# Fitting a nanobody to the surface loops of YwoC

A site built mostly from loops poses two chemical problems: exposed backbone groups need hydrogen-bond partners, and scattered nonpolar side chains need covering without stranding their charged neighbours. A nanobody faced such a site on YwoC, an uncharacterized isochorismatase family protein from Bacillus subtilis.

Target: MMNTLNIDFQKTALVIIDLQKGIVPIDQSGQVVPNAKKLVDEFRKHNGFISFVNVAFHDGADALKPQTDEPAQGGSGEMPADWAEFVPEIGVQDGDYTVTKRQWGAFFGTDLDLQLRRRGIDTIVLCGIATNIGVESTAREAFQLGYQQIFITDAMSTFSDEEHEATLRFIFPRIGKSRTTEEFLEQVK

Starting binder: QLQLVESGGGLVQAGGSMRLSCAASRNIYYYIMGWHRQAPGKQRELVAKISSGSTDYADSVKGRFTISRDNTKNTVYLQMNSLKVEDTAVYYCAASAYGLSGSYWGQGTQVTVSS

The predicted pose of the binder on its target:
């Protein structure tokens, strides 16, 4: 049996990265949203704080456009109007905290840290898409800000198994604890 | 993992036409889709791209090439008309998720335009 988690739900937030219509299709397993929903339900049971994060752009001028050595297709172009909408299956409700980021990390340029600190939160449970991009960037930011972290690894997905495993093997062990959805749910009872 | 498989390449005479197809392993509705090409000794270049509401073409192919997509078949097409020897290249299909820097690439299909 893995170590029991001593979760104080009043000092712990669930942070859900980019479970939105335009990004969820990356997940080939189809399990990220159902697993994240189980986490949402558990946090609601304990009146825990949930942060629903999406990515969106005001007009495209606020998107980062790095110069790289890769052939460029560009990220410019009209996207479907619902691209940034949260998937209804994740269960966002009226009154929930939502936050929009303009890049990979969820803390940079948002009020996420302010909201968590004002509520006395020192620990995050992290999930979402994509594992090595928005999720890992958020995890690295949270580490630098001094949060304790629990990563729900089967509530994460990215473009390839190799990219997913690299984050789980080389980054997460240095900055937090990893659990599957079922391990987490069993260990917080 | 989104997989892209190109087809339809081959040998064609100058002035002729050819249609390339790119079959995606899943829904492409939320992707910017594109065709790139790489001629021998040259860098890969964008030929055409298509998003939800727009298309864009390299100057060298405007008026001759048309990109289109069929979301029900998860397929992107490149109709190439009035082909020139200079269009000879390996043609690659690409998919880019808006807001994420990752791209998926096919393995390419050879197009050879003979004089």

All structures and outcomes here were predicted by a model and not tested by experiment. Numbering is sequential along each chain, rather than by an antibody scheme, and residues belong to the binder unless assigned to the target. Each mutant was made from and compared with the parent, the best design up to that point.

## The CDR3 loop and its surroundings

The mutant Met33Val + Tyr98Trp + Ser101Gly was predicted to be affinity-neutral. Tryptophan kept the tyrosine's packing against target Phe57, Met79 and Trp83, suggesting that this nonpolar patch accepted either ring. Positions 33 and 101 had little contact to lose.

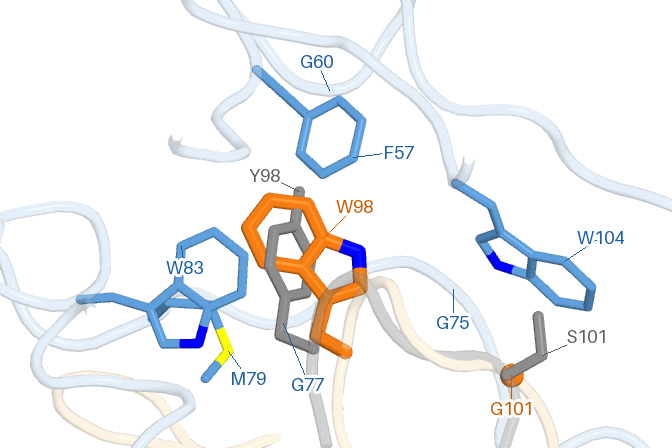
Tyr98Trp and Ser101Gly near target Phe57, Met79, Trp83 and Trp104, with old side chains gray, new ones orange and target residues blue. In every panel, a dashed line is a polar contact in that particular model; some don't hold up in repeat predictions, and the text doesn't count them.

Following Ser54Leu + Gly102Met, the binder was expected to bind about as strongly as before. Leu54 rested against target Glu78 and Met102 against target Phe159, but Ile32 lost its backbone hydrogen bond to target Gln73, perhaps offsetting the added packing.

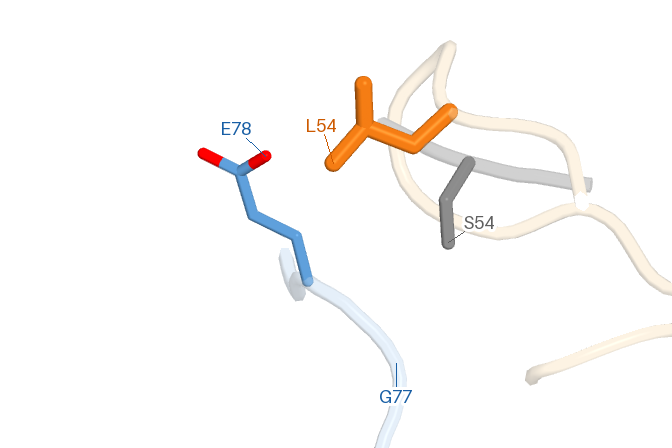
Ser54Leu beside target Gly77 and Glu78.

With Met33Glu + Gly99Thr + Leu100Phe, the binder ranked below the parent in predicted binding. Thr99 and Phe100 covered more nonpolar surface, yet Ile32, His36 and Lys49 lost hydrogen bonds to target Gln73. Those losses, or the charge of Glu33 with no target partner, may have outweighed the gain.

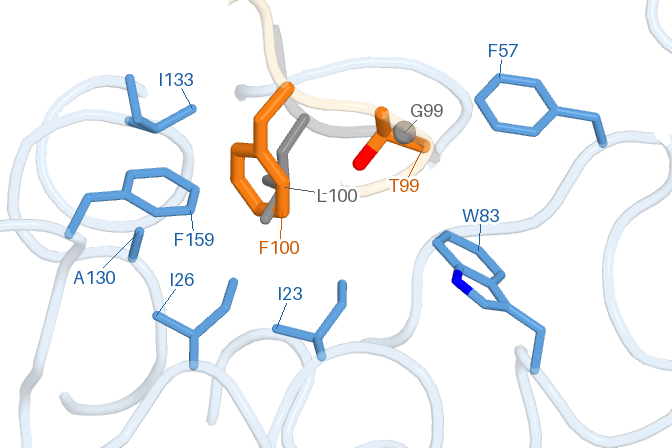
Leu100Phe and Gly99Thr among target Ile23, Phe57, Trp83 and Phe159.

In the model, Gly34His + Gly53Ala left binding no better or worse. His34 bonded to the backbone of target Gln73, possibly compensating for the bonds to that residue lost by Ile32, His36 and Lys49. Position 53 still only grazed target Glu78.

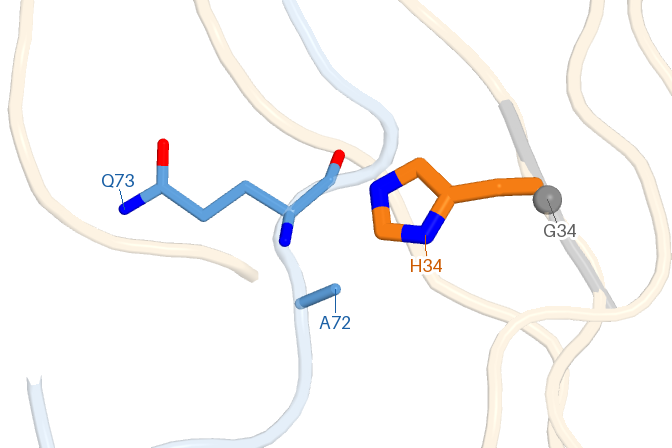
Gly34His beside target Ala72 and Gln73.

The predicted effect of Tyr29Val + Ser101Val + Gly102Phe was weaker binding. Val29 still met target Pro80, while Phe102 pressed against target Ala72, Gln73 and Gly74, where glycine had made no lasting contact. The binder shifted and lost hydrogen bonds to target Gln73, which suggested crowding.

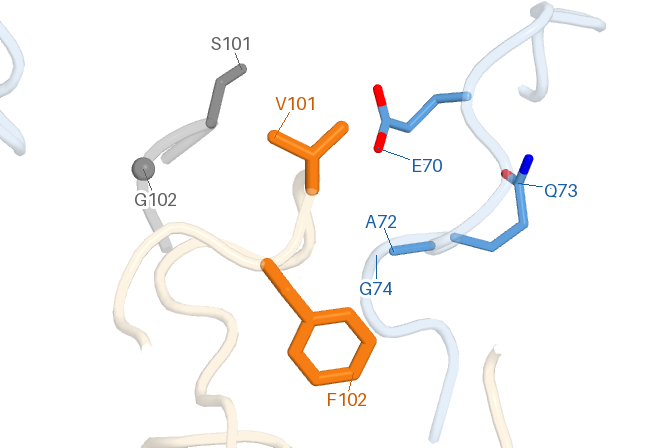
Gly102Phe and Ser101Val near target Ala72, Gln73 and Gly74, with the old binder laid onto the new pose.

The mutant Met33Leu + Ser54Thr + Gly99Ala was computed to be affinity-enhancing and became the parent. Where glycine had brushed the surface, Ala99 packed against target Val55, Phe57 and Trp83, while Leu33 and Thr54 made little or no contact. A methyl group plausibly filled space without disturbing nearby hydrogen bonds, although its effect was not isolated.

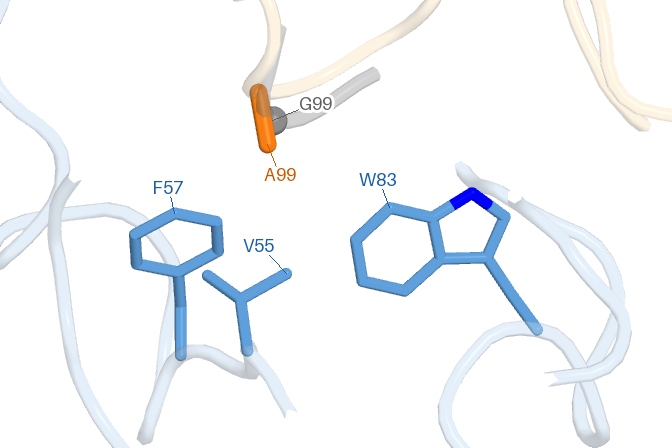
Gly99Ala beside target Val55, Phe57 and Trp83.

## The target's helix and the Glu78 loop

Following Tyr31Trp + Ala97Ile, the binder was predicted to bind more strongly, and both replacements were carried forward. Ile97 reached target Ile26 as well as target Phe159, and Leu2 and Arg26 gained hydrogen bonds to the latter's backbone. Trp31 made no lasting contact, but neither replacement could be credited alone.

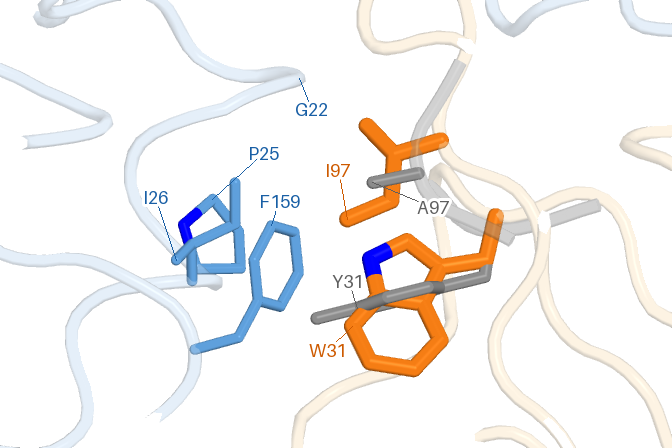
Ala97Ile and Tyr31Trp near target Pro25, Ile26 and Phe159.

With Ser52Tyr + Ile97Val, predicted binding ranked alongside the parent's. Tyr52 kept the serine's hydrogen bond to target Glu78, a backbone-to-backbone link that needs no particular side chain. The shorter Val97 released target Ile26 but held target Phe159.

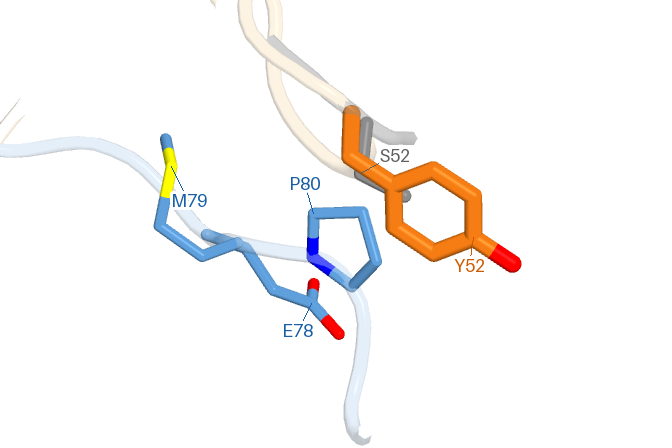
Ser52Tyr beside target Glu78, Met79 and Pro80.

As modelled, Asp56Glu + Ser96Gly + Tyr98Pro left binding much the same. Position 56 remained out of contact, Gly96 lost the serine's hydrogen bond to target Gln73, and Pro98 kept target Met79 and Trp83 while giving up target Phe57 and Ser76. A new backbone bond from Leu33 to target Gln73 may have compensated.

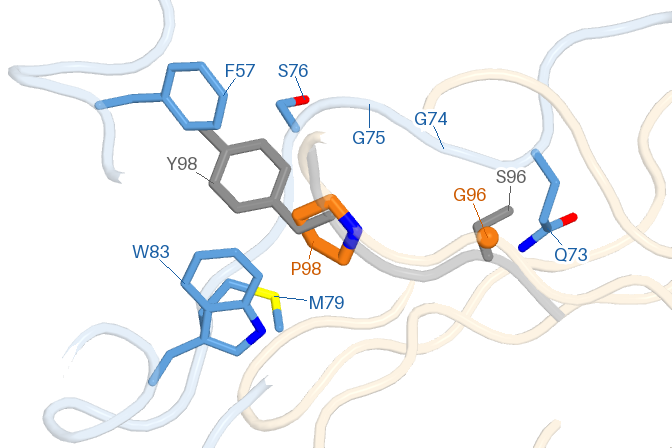
Tyr98Pro and Ser96Gly near target Phe57, Gln73, Met79 and Trp83.

The expected effect of Tyr29Trp + Tyr30Lys + Ser101Trp was far weaker binding. Trp29 lost contact with target Pro80, and Lys30 formed a salt bridge with target Asp82 but lacked the tyrosine's packing against target Trp83. Trp101 entered the patch around target Ile133 and Phe159, while Ile32 came away from target Gln73. Both lost aromatic packing and added bulk were plausible causes.

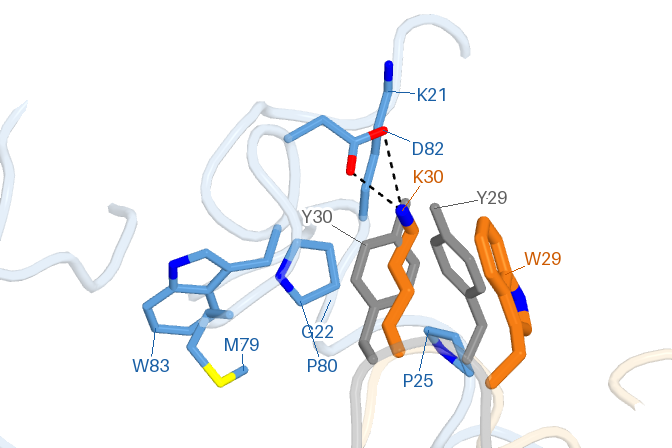
Tyr30Lys and Tyr29Trp near target Lys21, Pro80, Asp82 and Trp83.

The mutant Thr54Ser + Ser101Gly was classed by the model as affinity-neutral. Without its methyl group, position 54 only skimmed target Glu78, and position 101 stayed in marginal contact with target Trp104. Neither original side chain seemed essential.

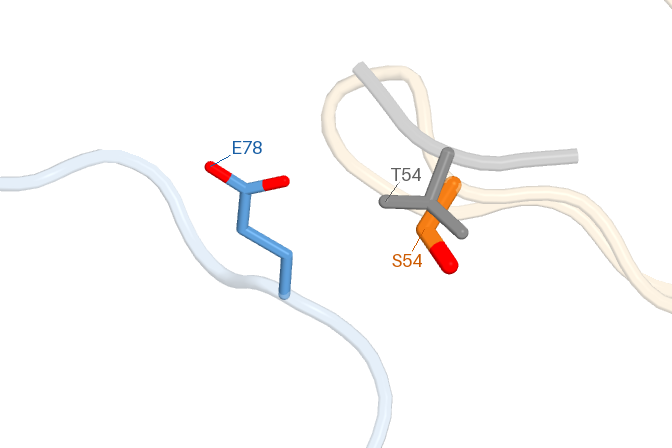
Thr54Ser beside target Glu78.

## Around target Gln73 and Phe159

Following Ser96Gly + Ser101Gly, the binder was predicted to bind slightly more weakly. Removing the hydroxyl at 96 removed its hydrogen bond to target Gln73, and Leu2 and Arg26 lost their bonds to target Phe159. The glycines may also have loosened CDR3.

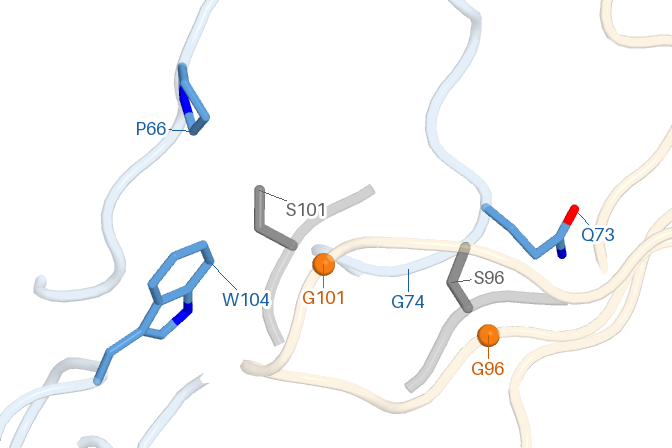
Ser96Gly and Ser101Gly near target Pro66, Gln73 and Trp104.

With Thr54Ser + Ile97Ala + Ser101Gly, computed binding stood level with the parent's. Ala97 retained target Phe159 but lost target Ile26, and Trp31 now packed against both. Since the other two replacements had been neutral together, isoleucine at 97 appeared dispensable in this background.

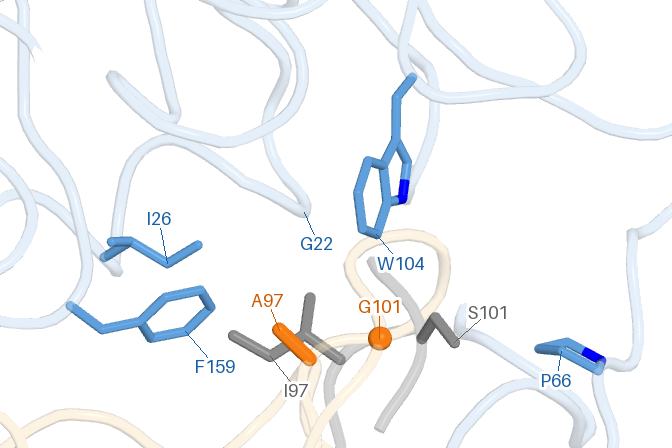
Ile97Ala and Ser101Gly near target Ile26, Trp104 and Phe159.

In the model, Ser52Tyr + Asp56Glu + Ser101Gly made the binder neither better nor worse. Tyr52 preserved the backbone bond and added packing against target Glu78, to no evident net benefit. Glu56 and Gly101 had no stable partner on the target.

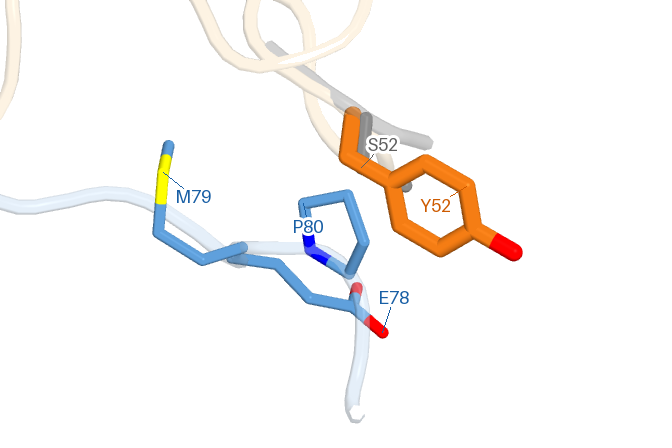
Ser52Tyr with target Glu78, Met79 and Pro80.

The predicted effect of Ser52Trp + Ile97Tyr was weaker binding. Trp52 kept the serine's contacts, whereas Tyr97 extended to target Gly22 and Ile23 and bonded to the glycine's backbone. Leu2 and Arg26 lost their bonds to target Phe159, and Tyr30 its packing against target Asp82. One or both rings may have been too large to fit comfortably.

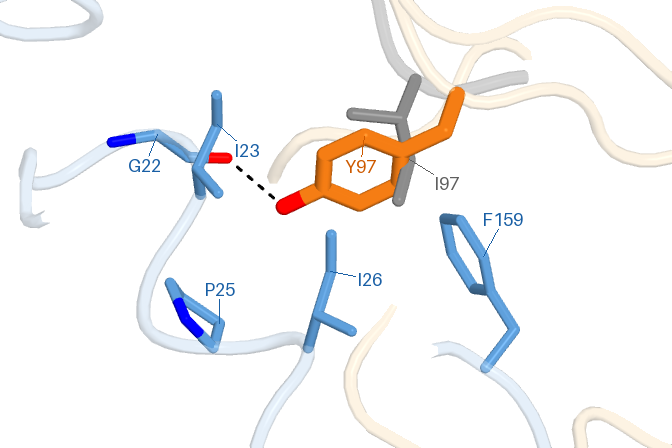
Ile97Tyr among target Gly22, Ile23, Ile26 and Phe159.

## The CDR1 loop and its neighbours

The mutant Trp31Phe + Ser52Tyr + Ser96Gly was affinity-neutral by prediction. Phe31 packed against target Pro25, where tryptophan had found no steady partner, and Tyr52 maintained the existing contacts. Gly96 forfeited the hydrogen bond to target Gln73, so gain and loss may have balanced.

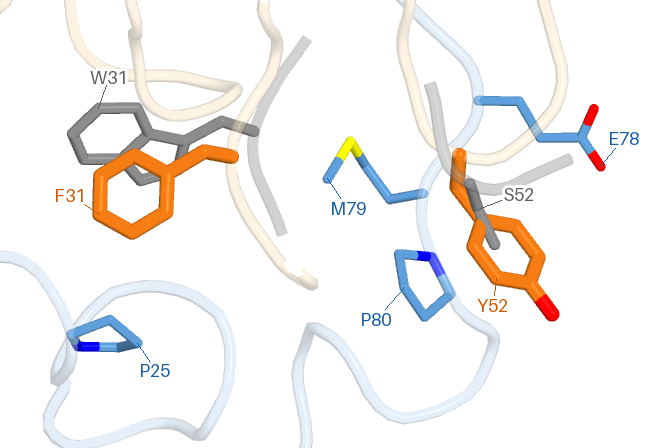
Ser52Tyr and Trp31Phe near target Pro25, Glu78, Met79 and Pro80.

Following Ile32Val + Ser101Gly, the binder was expected to bind about as well as before. Valine lost the isoleucine's packing against target Gln73, Gly75 and Met79 but kept its backbone hydrogen bond to the glutamine. That bond may have mattered more than side-chain reach.

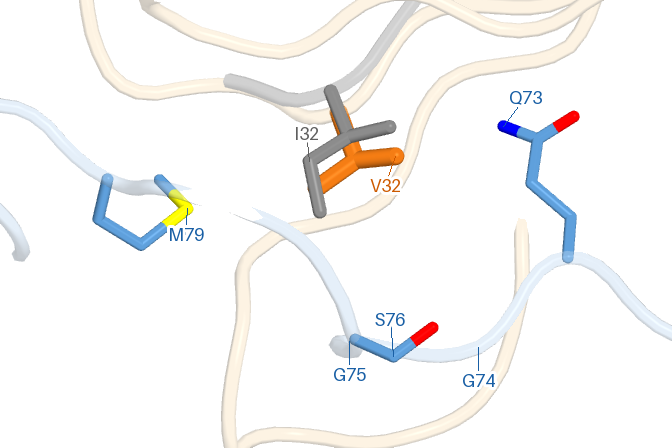
Ile32Val beside target Gln73, Gly75 and Met79.

With Trp31Phe + Ser52Tyr + Ile97Val, the mutant ranked above the parent in predicted binding and replaced it. Phe31 again met target Pro25, Tyr52 kept its backbone bond, and Val97 held target Ile26 and Phe159. Because Ser52Tyr + Ile97Val alone had been neutral, Trp31Phe made the difference in this background, plausibly because the smaller aromatic ring fitted against the proline.

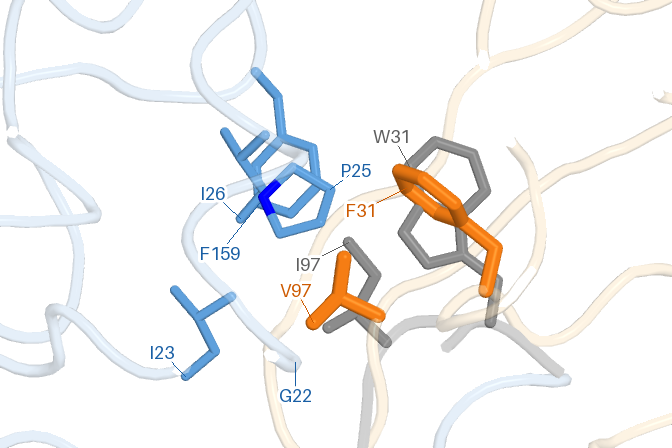
Ile97Val and Trp31Phe near target Pro25, Ile26 and Phe159.

As modelled, Phe31Trp + Ser101Met left the binder worse at binding. Trp31 gave up target Pro25, and Met101 packed against target Ile133 and Phe159, whereas serine had rested on target Trp104. The binder shifted on the surface, and either replacement could have been responsible.

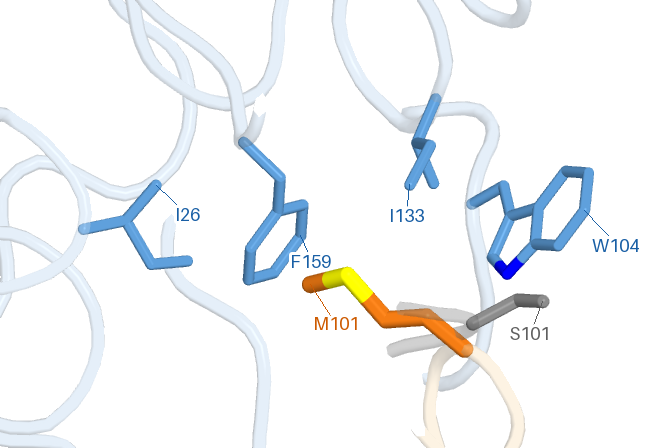
Ser101Met near target Trp104, Ile133 and Phe159.

## The interface as a whole

The best design carried Tyr31Phe + Met33Leu + Ser52Tyr + Ser54Thr + Ala97Val + Gly99Ala and was predicted to bind far better than the starting nanobody.

Final binder: QLQLVESGGGLVQAGGSMRLSCAASRNIYYFILGWHRQAPGKQRELVAKISYGTTDYADSVKGRFTISRDNTKNTVYLQMNSLKVEDTAVYYCAASVYALSGSYWGQGTQVTVSS

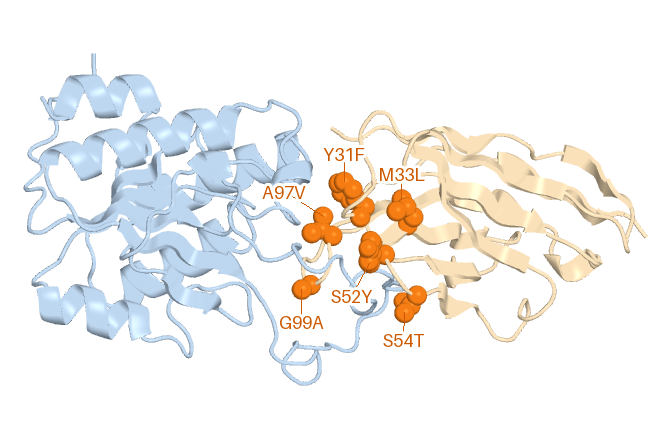
The final complex, with the target pale blue, the binder pale orange and side chains that differ from the start as orange spheres.

The predictions favored a polar network around target Gln73, supplied by the backbones of Ile32 and Ala94 and the side chains of His36, Lys49 and Ser96. Some bonds could be exchanged, but several weaker mutants had lost part of this network. Beside it, the favored design used aromatic rings in CDR1: Tyr29 against target Pro80, Tyr30 against target Asp82 and Trp83, and Phe31 against target Pro25. Position 52 held target Glu78 through its backbone and accepted serine or tyrosine.

In CDR3, the predictions favored modest nonpolar side chains: a small or branched aliphatic residue at 97 and leucine at 100 around target Phe159, and alanine at 99 against target Phe57. Position 98 covered target Met79 and Trp83 with tyrosine, tryptophan or proline, and position 101 was best left as serine or glycine.

The choices to avoid were larger residues at 101, aromatic rings at 97, 100 or 102, and charges at 30 or 33, although each appeared only alongside other replacements. Extra contact was no guarantee of stronger predicted binding, especially when the surrounding hydrogen bonds were lost.